# Mutating a minibinder against a DUF2769 protein

The target is a DUF2769 domain-containing protein from Methanobacteriaceae.

Target sequence: MNKEKFEIPYIKENIIRCLCPTCPVQENSTCAKEKMMNFQELLQSEDDPKPEDYPGMYCANGKAECEDIETEKNCLCNECMVYKEFGLENAKPDFLYCSDGKAMKK

Starting binder: SRMERLERERKRVSLDLAVLVIQLEIQFYRVLIEKPDRAEELGRQIREALREAQEIYEDLLRAEREGRLSDEFLEEMRERIREVRERLREIRRQ

Structure prediction before any mutation:
């Protein structure tokens, strides 16, 4: 791989700001719903969730494990402050990271 | 059986509701980070949405206890959940 990734820290502030958990793409995914139920306990913990246990931050970490997402639905990246702050409109891919993989420099 | 199918559907509706409650809680934390000057007003709207979610939960429990589960009842609960979800989207856009 000759492309460089964007530096998007996997920290609580960005995890909370991430819109993927509320995204229409994941709204009907039973897999994502189950991850959200486990995540609720982690909100009360000082530990950050492992990327594989959180249904979000795909721009930083890569494609979703959940296969039952609906990629034809409206992706929320253009409303996401993590996306805006890290300039991901200039990335490849430039949305739908849950399906297409993490943000890489063009 | 029909009763087993309706109970499975009730459990799915309950899961959707539980996830929505978590999303509303996360939305409050997101407001505190991104829009602290709006926290009082948006927090009020979030609490109102959580209150409606609690009422849906109580109606689900009551209907189960009273043997009133039906496809029509569960569709009504799904519609109320969609309205709460739309409220969350409206809060997010502010």
């Amino acid at each position: 791989m000759n492309k460089e990734k964007f530096e998007i820290p996997y920290i609580k502030e960005n995890i909370i700001r991430c819109l993927c958990p509320t995204c229409p793409v994941q709204e009907n995914s039973t897999c994502a719903k189950e991850k959200m139920m486990n995540f609720q306990e982690l909100l009360q913990s000082e530990d950050d969730p492992k990327p594989e246990d959180y249904p979000g931050m795909y721009c930083a970490n890569g494609k979703a494990e959940c296969e039952d997402i609906e990629t034809e639905k409206n992706c929320l990246c253009n409303e996401c402050m993590v996306y805006k702050e890290f300039g991901l409109e200039n990335a490849k891919p430039d949305f739908l990271y849950c399906s297409d993989g993490k943000a890489m420099k063009k | 059986s029909r009763m087993e199918r309706l109970e499975r559907e009730r459990k799915r509706v309950s899961l959707d509701l539980a996830v929505l409650v978590i999303q509303l809680e996360i939305q409050f934390y997101r407001v505190l980070i991104e829009k602290p000057d709006r926290a009082e007003e948006l927090g009020r709207q979030i609490r109102e949405a959580l209150r409606e979610a609690q009422e849906i939960y109580e109606d689900l429990l009551r209907a189960e206890r009273e043997g009133r589960l039906s496809d029509e009842f569960l569709e009504e609960m799904r519609e109320r959940i969609r309205e709460v979800r739309e409220r969350l989207r409206e809060i997010r856009r502010q």

All structures here are predictions, and effects on binding are computed from them rather than measured.

## 1. R30V, I33G, R92V

Mutating the starting binder with R30V, I33G and R92V gives a large predicted loss. Originally, R30 hydrogen-bonds to the target backbone at I16 and C18, I33 rests against target E13, I16 and R17, and R92 forms a salt bridge with target E79. The smaller replacements lack polar side chains, and no reliable complex emerges. The starting binder remains the working design.

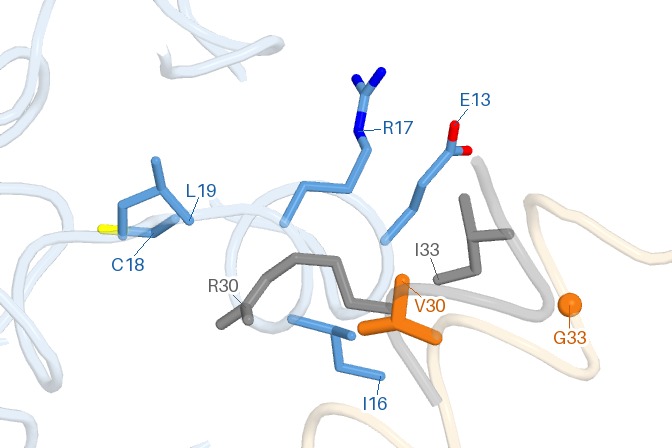
R30V and I33G on the earlier pose near target I16, R17 and C18, with old side chains gray, new ones orange and target residues blue. Throughout, dashed lines are the polar contacts of just the one model drawn; the text follows the consensus of the predictions, so the two can differ.

## 2. A18L, I22V, L88V

This combination is predicted to impair binding. The binder shifts: position 18 trades target M37 for K12 and I16, while position 22 keeps target M36 but trades M37 and Q40 for F39 and L43. Binder L15 also loses M37, and position 88 gives up its faint contact with target T22.

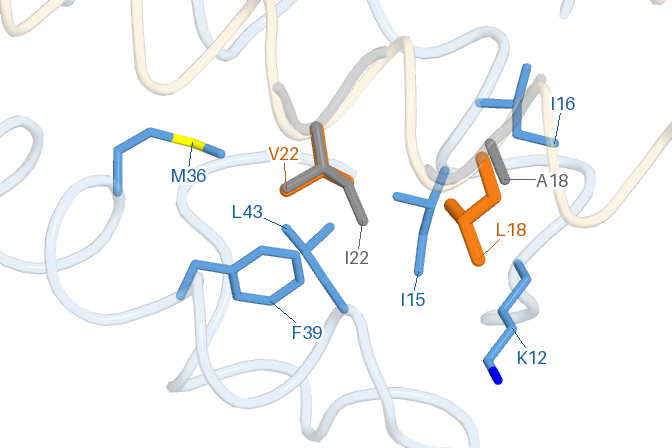
I22V and A18L near target K12, I16, M36 and F39, with the old binder overlaid on the new pose.

## 3. I22V, Q23E, E25R

Together, these mutations are predicted to be strongly deleterious. The model cannot place the binder with confidence. Q23 had hydrogen-bonded to the backbone of target P21, a role that may require the donor glutamate lacks. Contacts from I22 and E25 to target Q40 are also at stake.

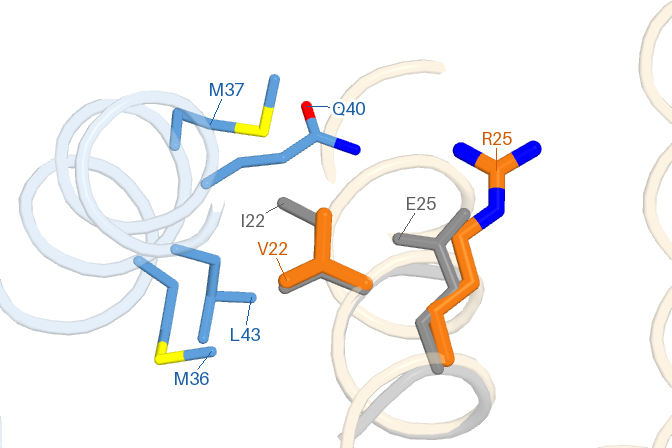
I22V and E25R on the earlier pose, near target M36, M37 and Q40.

## 4. D16N, E25S, R30E

The modelled interaction gets weaker with these substitutions. Neutral N16 cannot keep the salt bridge to target K33, and E30 cannot donate arginine's hydrogen bonds. The binder docks differently, with S25 meeting target M36 instead of Q40.

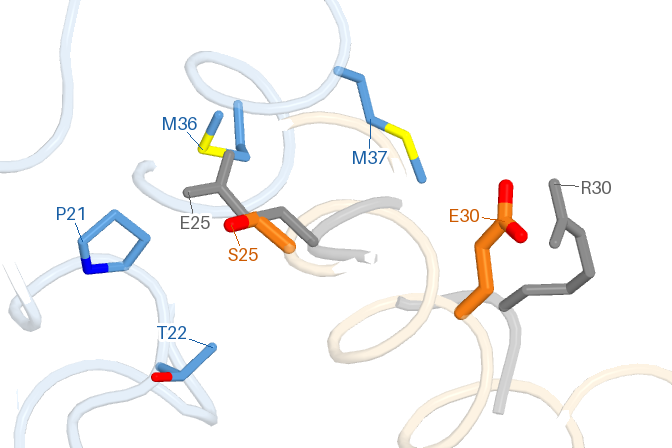
R30E and E25S near target M36 and M37, with the old binder overlaid on the new pose.

## 5. E7R

E7R alone is predicted to diminish binding sharply. No dependable complex is obtained, although E7, early in binder helix 1, has no consistent contact with the target. The contacts do not explain this result.

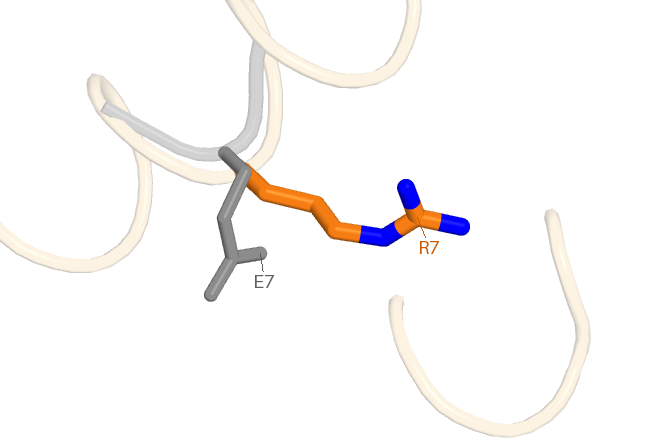
E7R on the earlier pose, with no target residue close enough to draw.

## 6. A18G

A18G is predicted to be neutral. Removing this methyl group from helix 1 leaves only a glancing contact with target M37, suggesting that it contributes little. The working design keeps alanine.

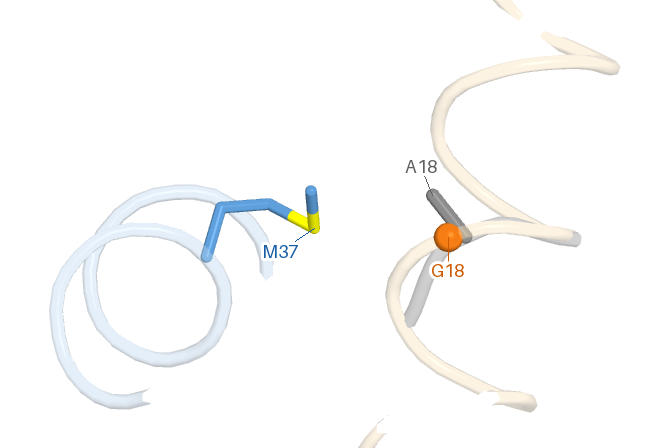
A18G beside target M37.

## 7. R30N

A large predicted loss follows from R30N. The binder reorients, and N30 merely grazes target K33 and M37. Asparagine can donate hydrogen bonds, but is probably too short to reach the target backbone at I16 and C18 as arginine does.

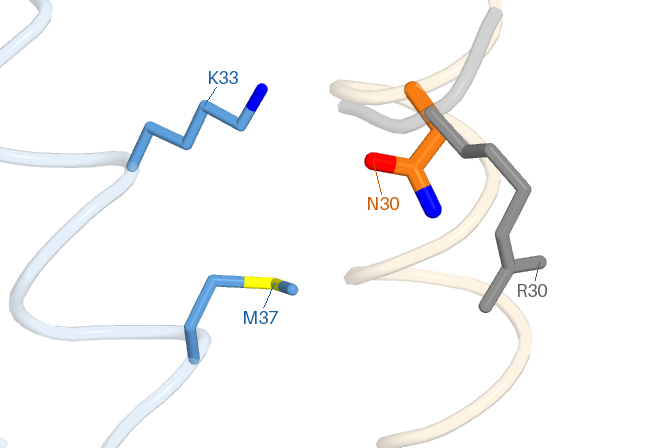
R30N near target K33 and M37, with the old binder overlaid on the new pose.

## 8. V19Y, I22V, R30F

These mutations are predicted to impair binding severely. V19 and I22 normally nestle against target M36 and M37, where tyrosine may be too bulky, and F30 has no side-chain donors. With no trustworthy complex, these effects cannot be separated.

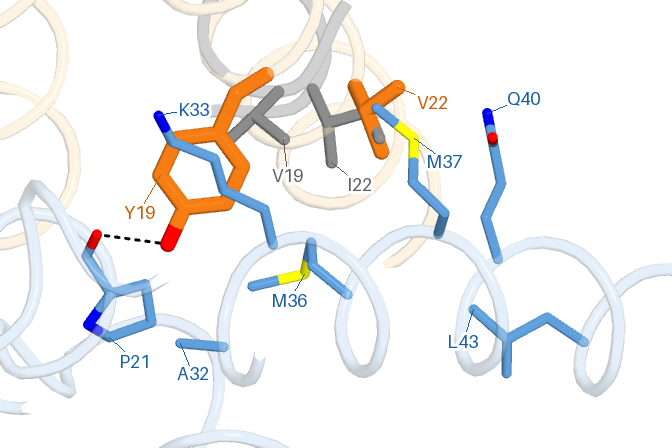
I22V and V19Y near target K33, M36, M37 and Q40.

## 9. V19A, R89T, R93H

Here the modelled interaction gets much weaker. In a changed binding mode, A19 loses valine's contacts with target K33, M36 and M37, and T89 loses the salt bridge to target E27. Position 93 makes no lasting contact before or after.

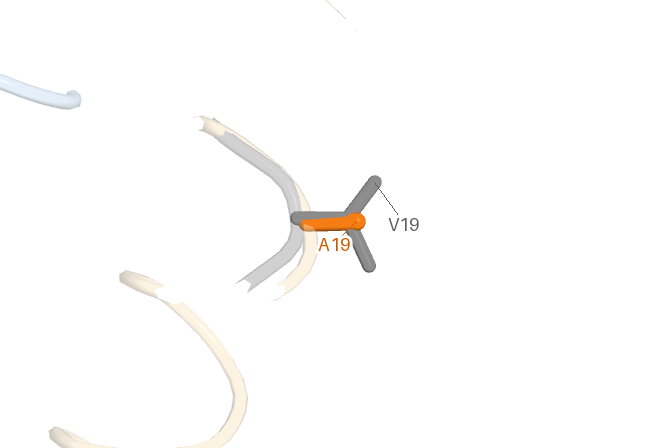
V19A with the old binder overlaid on the new pose and no target residue within drawing range.

## 10. R85M

R85M is predicted to be highly deleterious. Arginine reaches from binder helix 3 to pair with target E27. Methionine is long but uncharged, and leaves the interface as the binder repositions, suggesting that the salt bridge helps set the orientation.

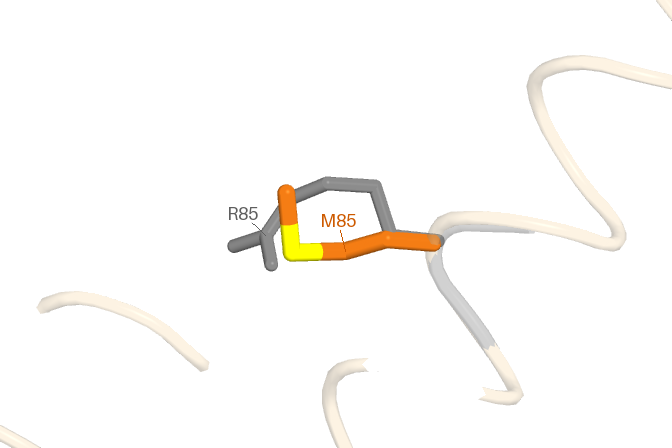
R85M with the old binder overlaid on the new pose and no target residue near enough to show.

## 11. I26M

I26M is predicted to improve binding. Midway along helix 1, methionine retains isoleucine's contacts with target F39 and L43 and also reaches target Y54. Its longer, flexible, unbranched side chain probably fills this hydrophobic patch more fully. This becomes the working design.

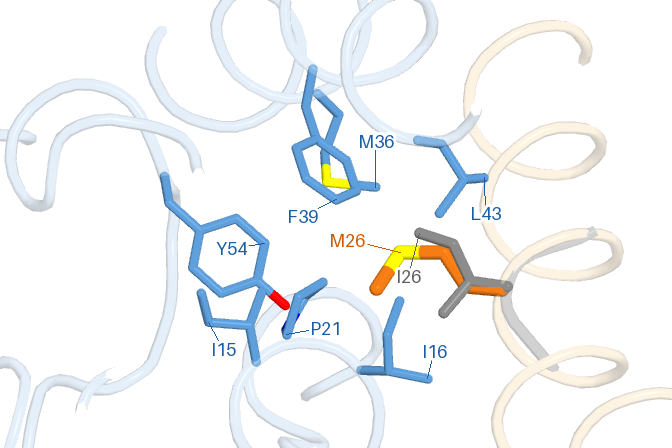
I26M among target residues including F39, L43 and Y54.

## 12. Y29V, R30L, E34D

Adding these mutations to the I26M design brings a predicted loss. Y29 had lain against target I16 and L43, and E34 against target R17 and M81. In the new arrangement, V29 and L30 move toward target M37 and D34 disengages. Hydrophobic contact apparently does not make up for what is lost, including R30's hydrogen bonds.

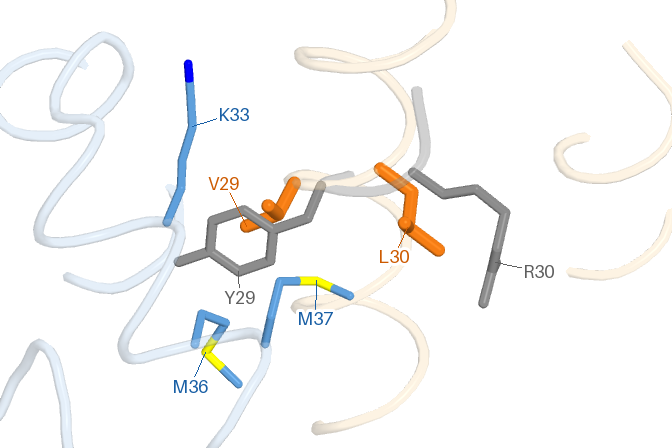
Y29V and R30L near target K33, M36 and M37, with the old binder overlaid on the new pose.

## 13. M26S, I33E, E34W

This set is predicted to diminish binding. Small, polar S26 abandons target F39, L43 and Y54, and W34 finds no stable partner. The binder settles elsewhere, with E33 forming a salt bridge to target K33. A new ion pair need not mean a better interface.

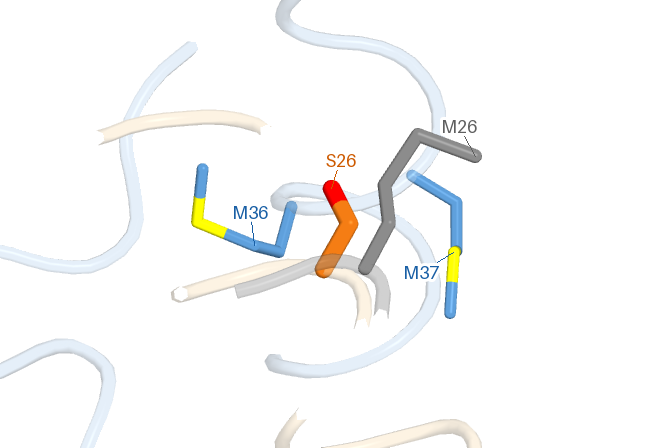
M26S near target M36 and M37, with the old binder overlaid on the new pose.

## 14. D16Q, Y29H, R30W

The result is a large predicted loss. Q16 gives up the salt bridge to target K33, and W30 loses arginine's hold on the target backbone. H29 hydrogen-bonds to the backbone of target P21, but only in a rearranged complex.

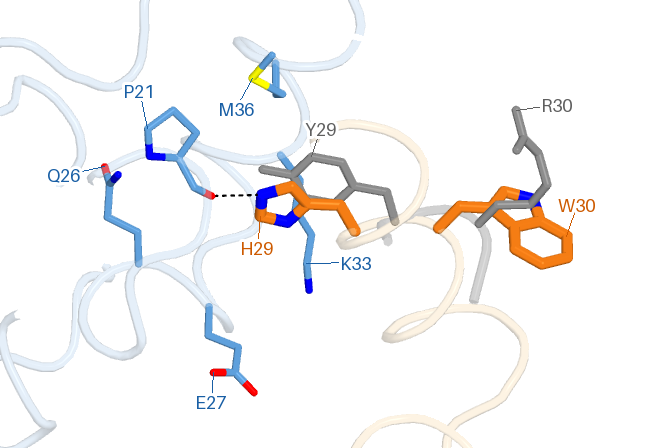
Y29H and R30W near target P21, K33 and M36, with the old binder overlaid on the new pose.

## 15. I33V, R85F, R92L

With these changes, the modelled interaction weakens greatly. Hydrophobic residues at 85 and 92 cannot form the salt bridges to target E27 and E79, echoing design 10. The binder moves, carrying V33 from target E13, I16 and R17 to target K33.

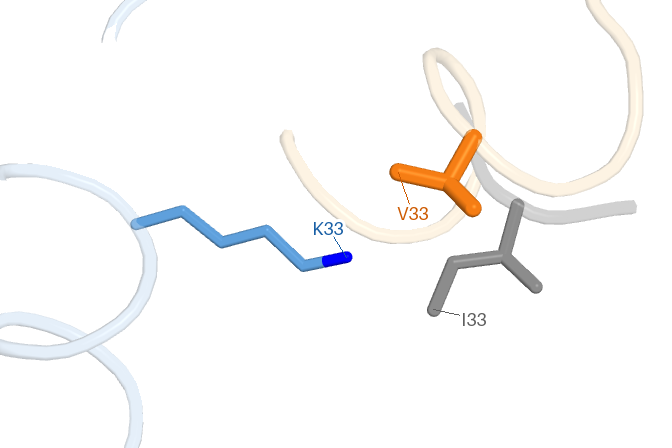
I33V beside target K33, with the old binder overlaid on the new pose.

## 16. I22W, Q23L, E25R

These substitutions are predicted to impair binding heavily. In a different orientation, W22 takes over target F39, L43 and Y54, and R25 hydrogen-bonds to the target backbone at I15, I16 and C18, while L23 loses target P21. The new residues seem to mimic M26 and R30 from a less favorable position.

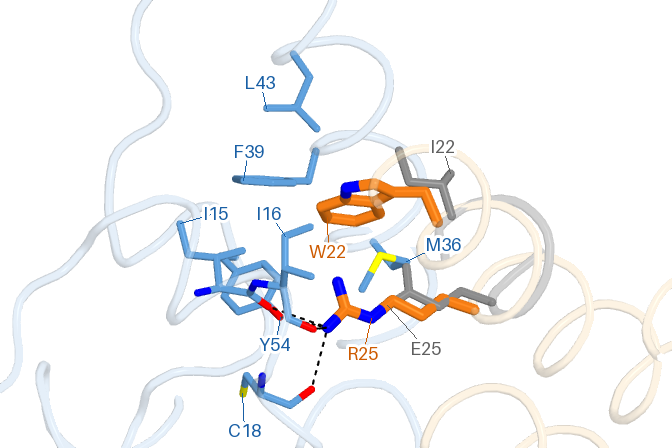
I22W and E25R near target I16, C18, F39 and Y54, with the old binder overlaid on the new pose.

## 17. I22L, I33L, E34Q

The combination is predicted to be very deleterious. The binder's placement becomes uncertain. Leucine branches differently from isoleucine, which may disturb the fit against target M36 and I16, and Q34 removes a negative charge beside target R17. Even conservative mutations can be costly together.

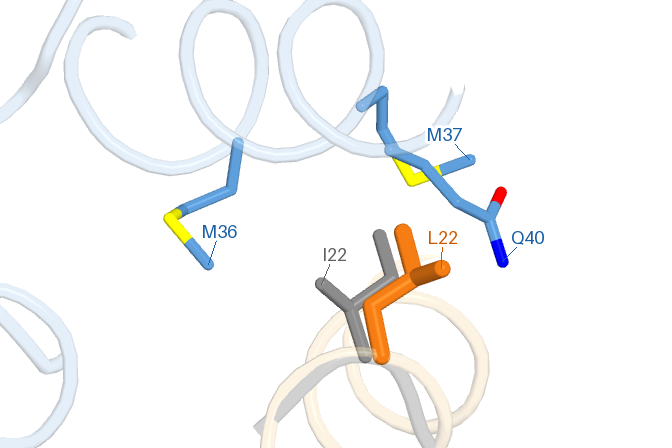
I22L on the earlier pose, near target M36, M37 and Q40.

## 18. R30F

On its own, R30F gives a large predicted loss. The binder changes orientation and F30 stays clear of the target. Alongside design 7, this suggests that position 30 needs both reach and hydrogen-bond donors.

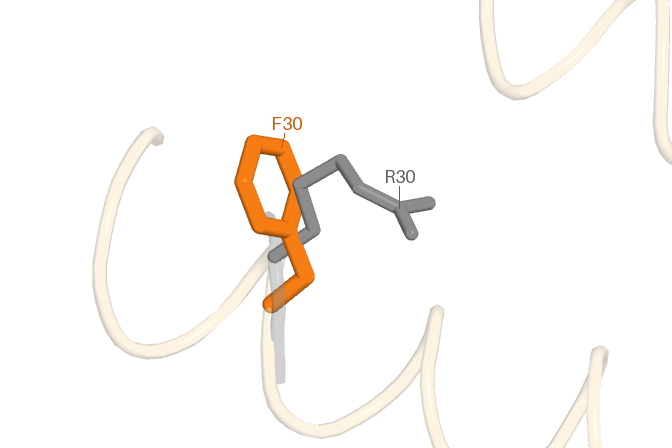
R30F with the old binder overlaid on the new pose and no target residue close enough to draw.

## 19. L17A, A18G, L61V

Together, these mutations are predicted to boost binding. Position 17 in helix 1 and position 61 in helix 2 have no persistent target contacts, and G18 only brushes target M37. A18G was neutral in design 6, before I26M. The contacts at these positions do not explain the gain, and no single mutation can be credited. All are carried forward.

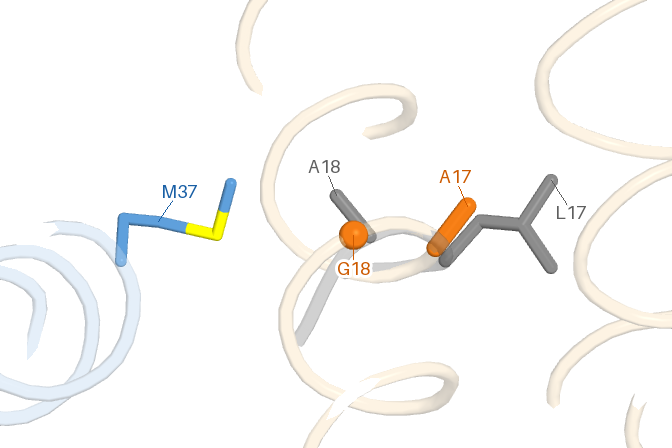
A18G and L17A, with target M37.

## The final design

The best design carries L17A, A18G, I26M and L61V. Its interface is modelled with confidence, and it is predicted to bind much better than the starting binder.

Final sequence: SRMERLERERKRVSLDAGVLVIQLEMQFYRVLIEKPDRAEELGRQIREALREAQEIYEDLVRAEREGRLSDEFLEEMRERIREVRERLREIRRQ

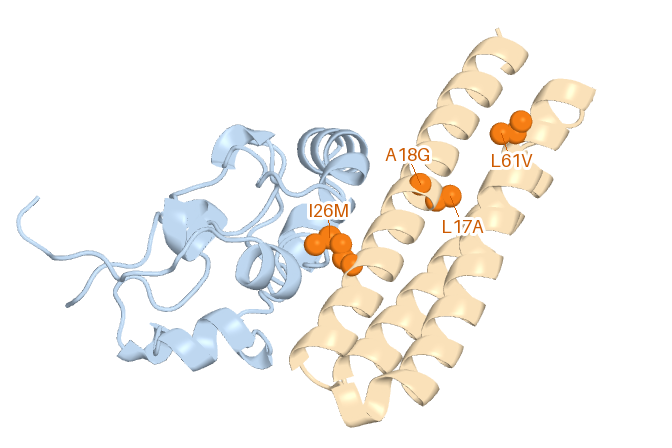
The final complex, with the target pale blue, the binder pale orange and side chains changed from the start as orange spheres.

## What this target wants

Along binder helix 1, the predictions favor aliphatic L15, V19 and I22 against the target surface around M37, flexible methionine at 26 against target F39, L43 and Y54, and Y29 and I33 against target I16. Position 18 tolerates glycine.

Among polar residues, they favor arginine at 30 for the target backbone from I16 to C18, and at 85 for target E27. Single mutations support both. Less directly supported are binder D16 for target K33, Q23 for the backbone of target P21, E34 beside target R17, and R92 for target E79, which R93 joins in the final model.

The predictions argue against replacing R30 or R85, introducing E7R, or accepting new contacts at the cost of the original orientation. Changes at 19, 22 and 33 also accompany predicted losses, though only in combinations, so their individual costs remain uncertain.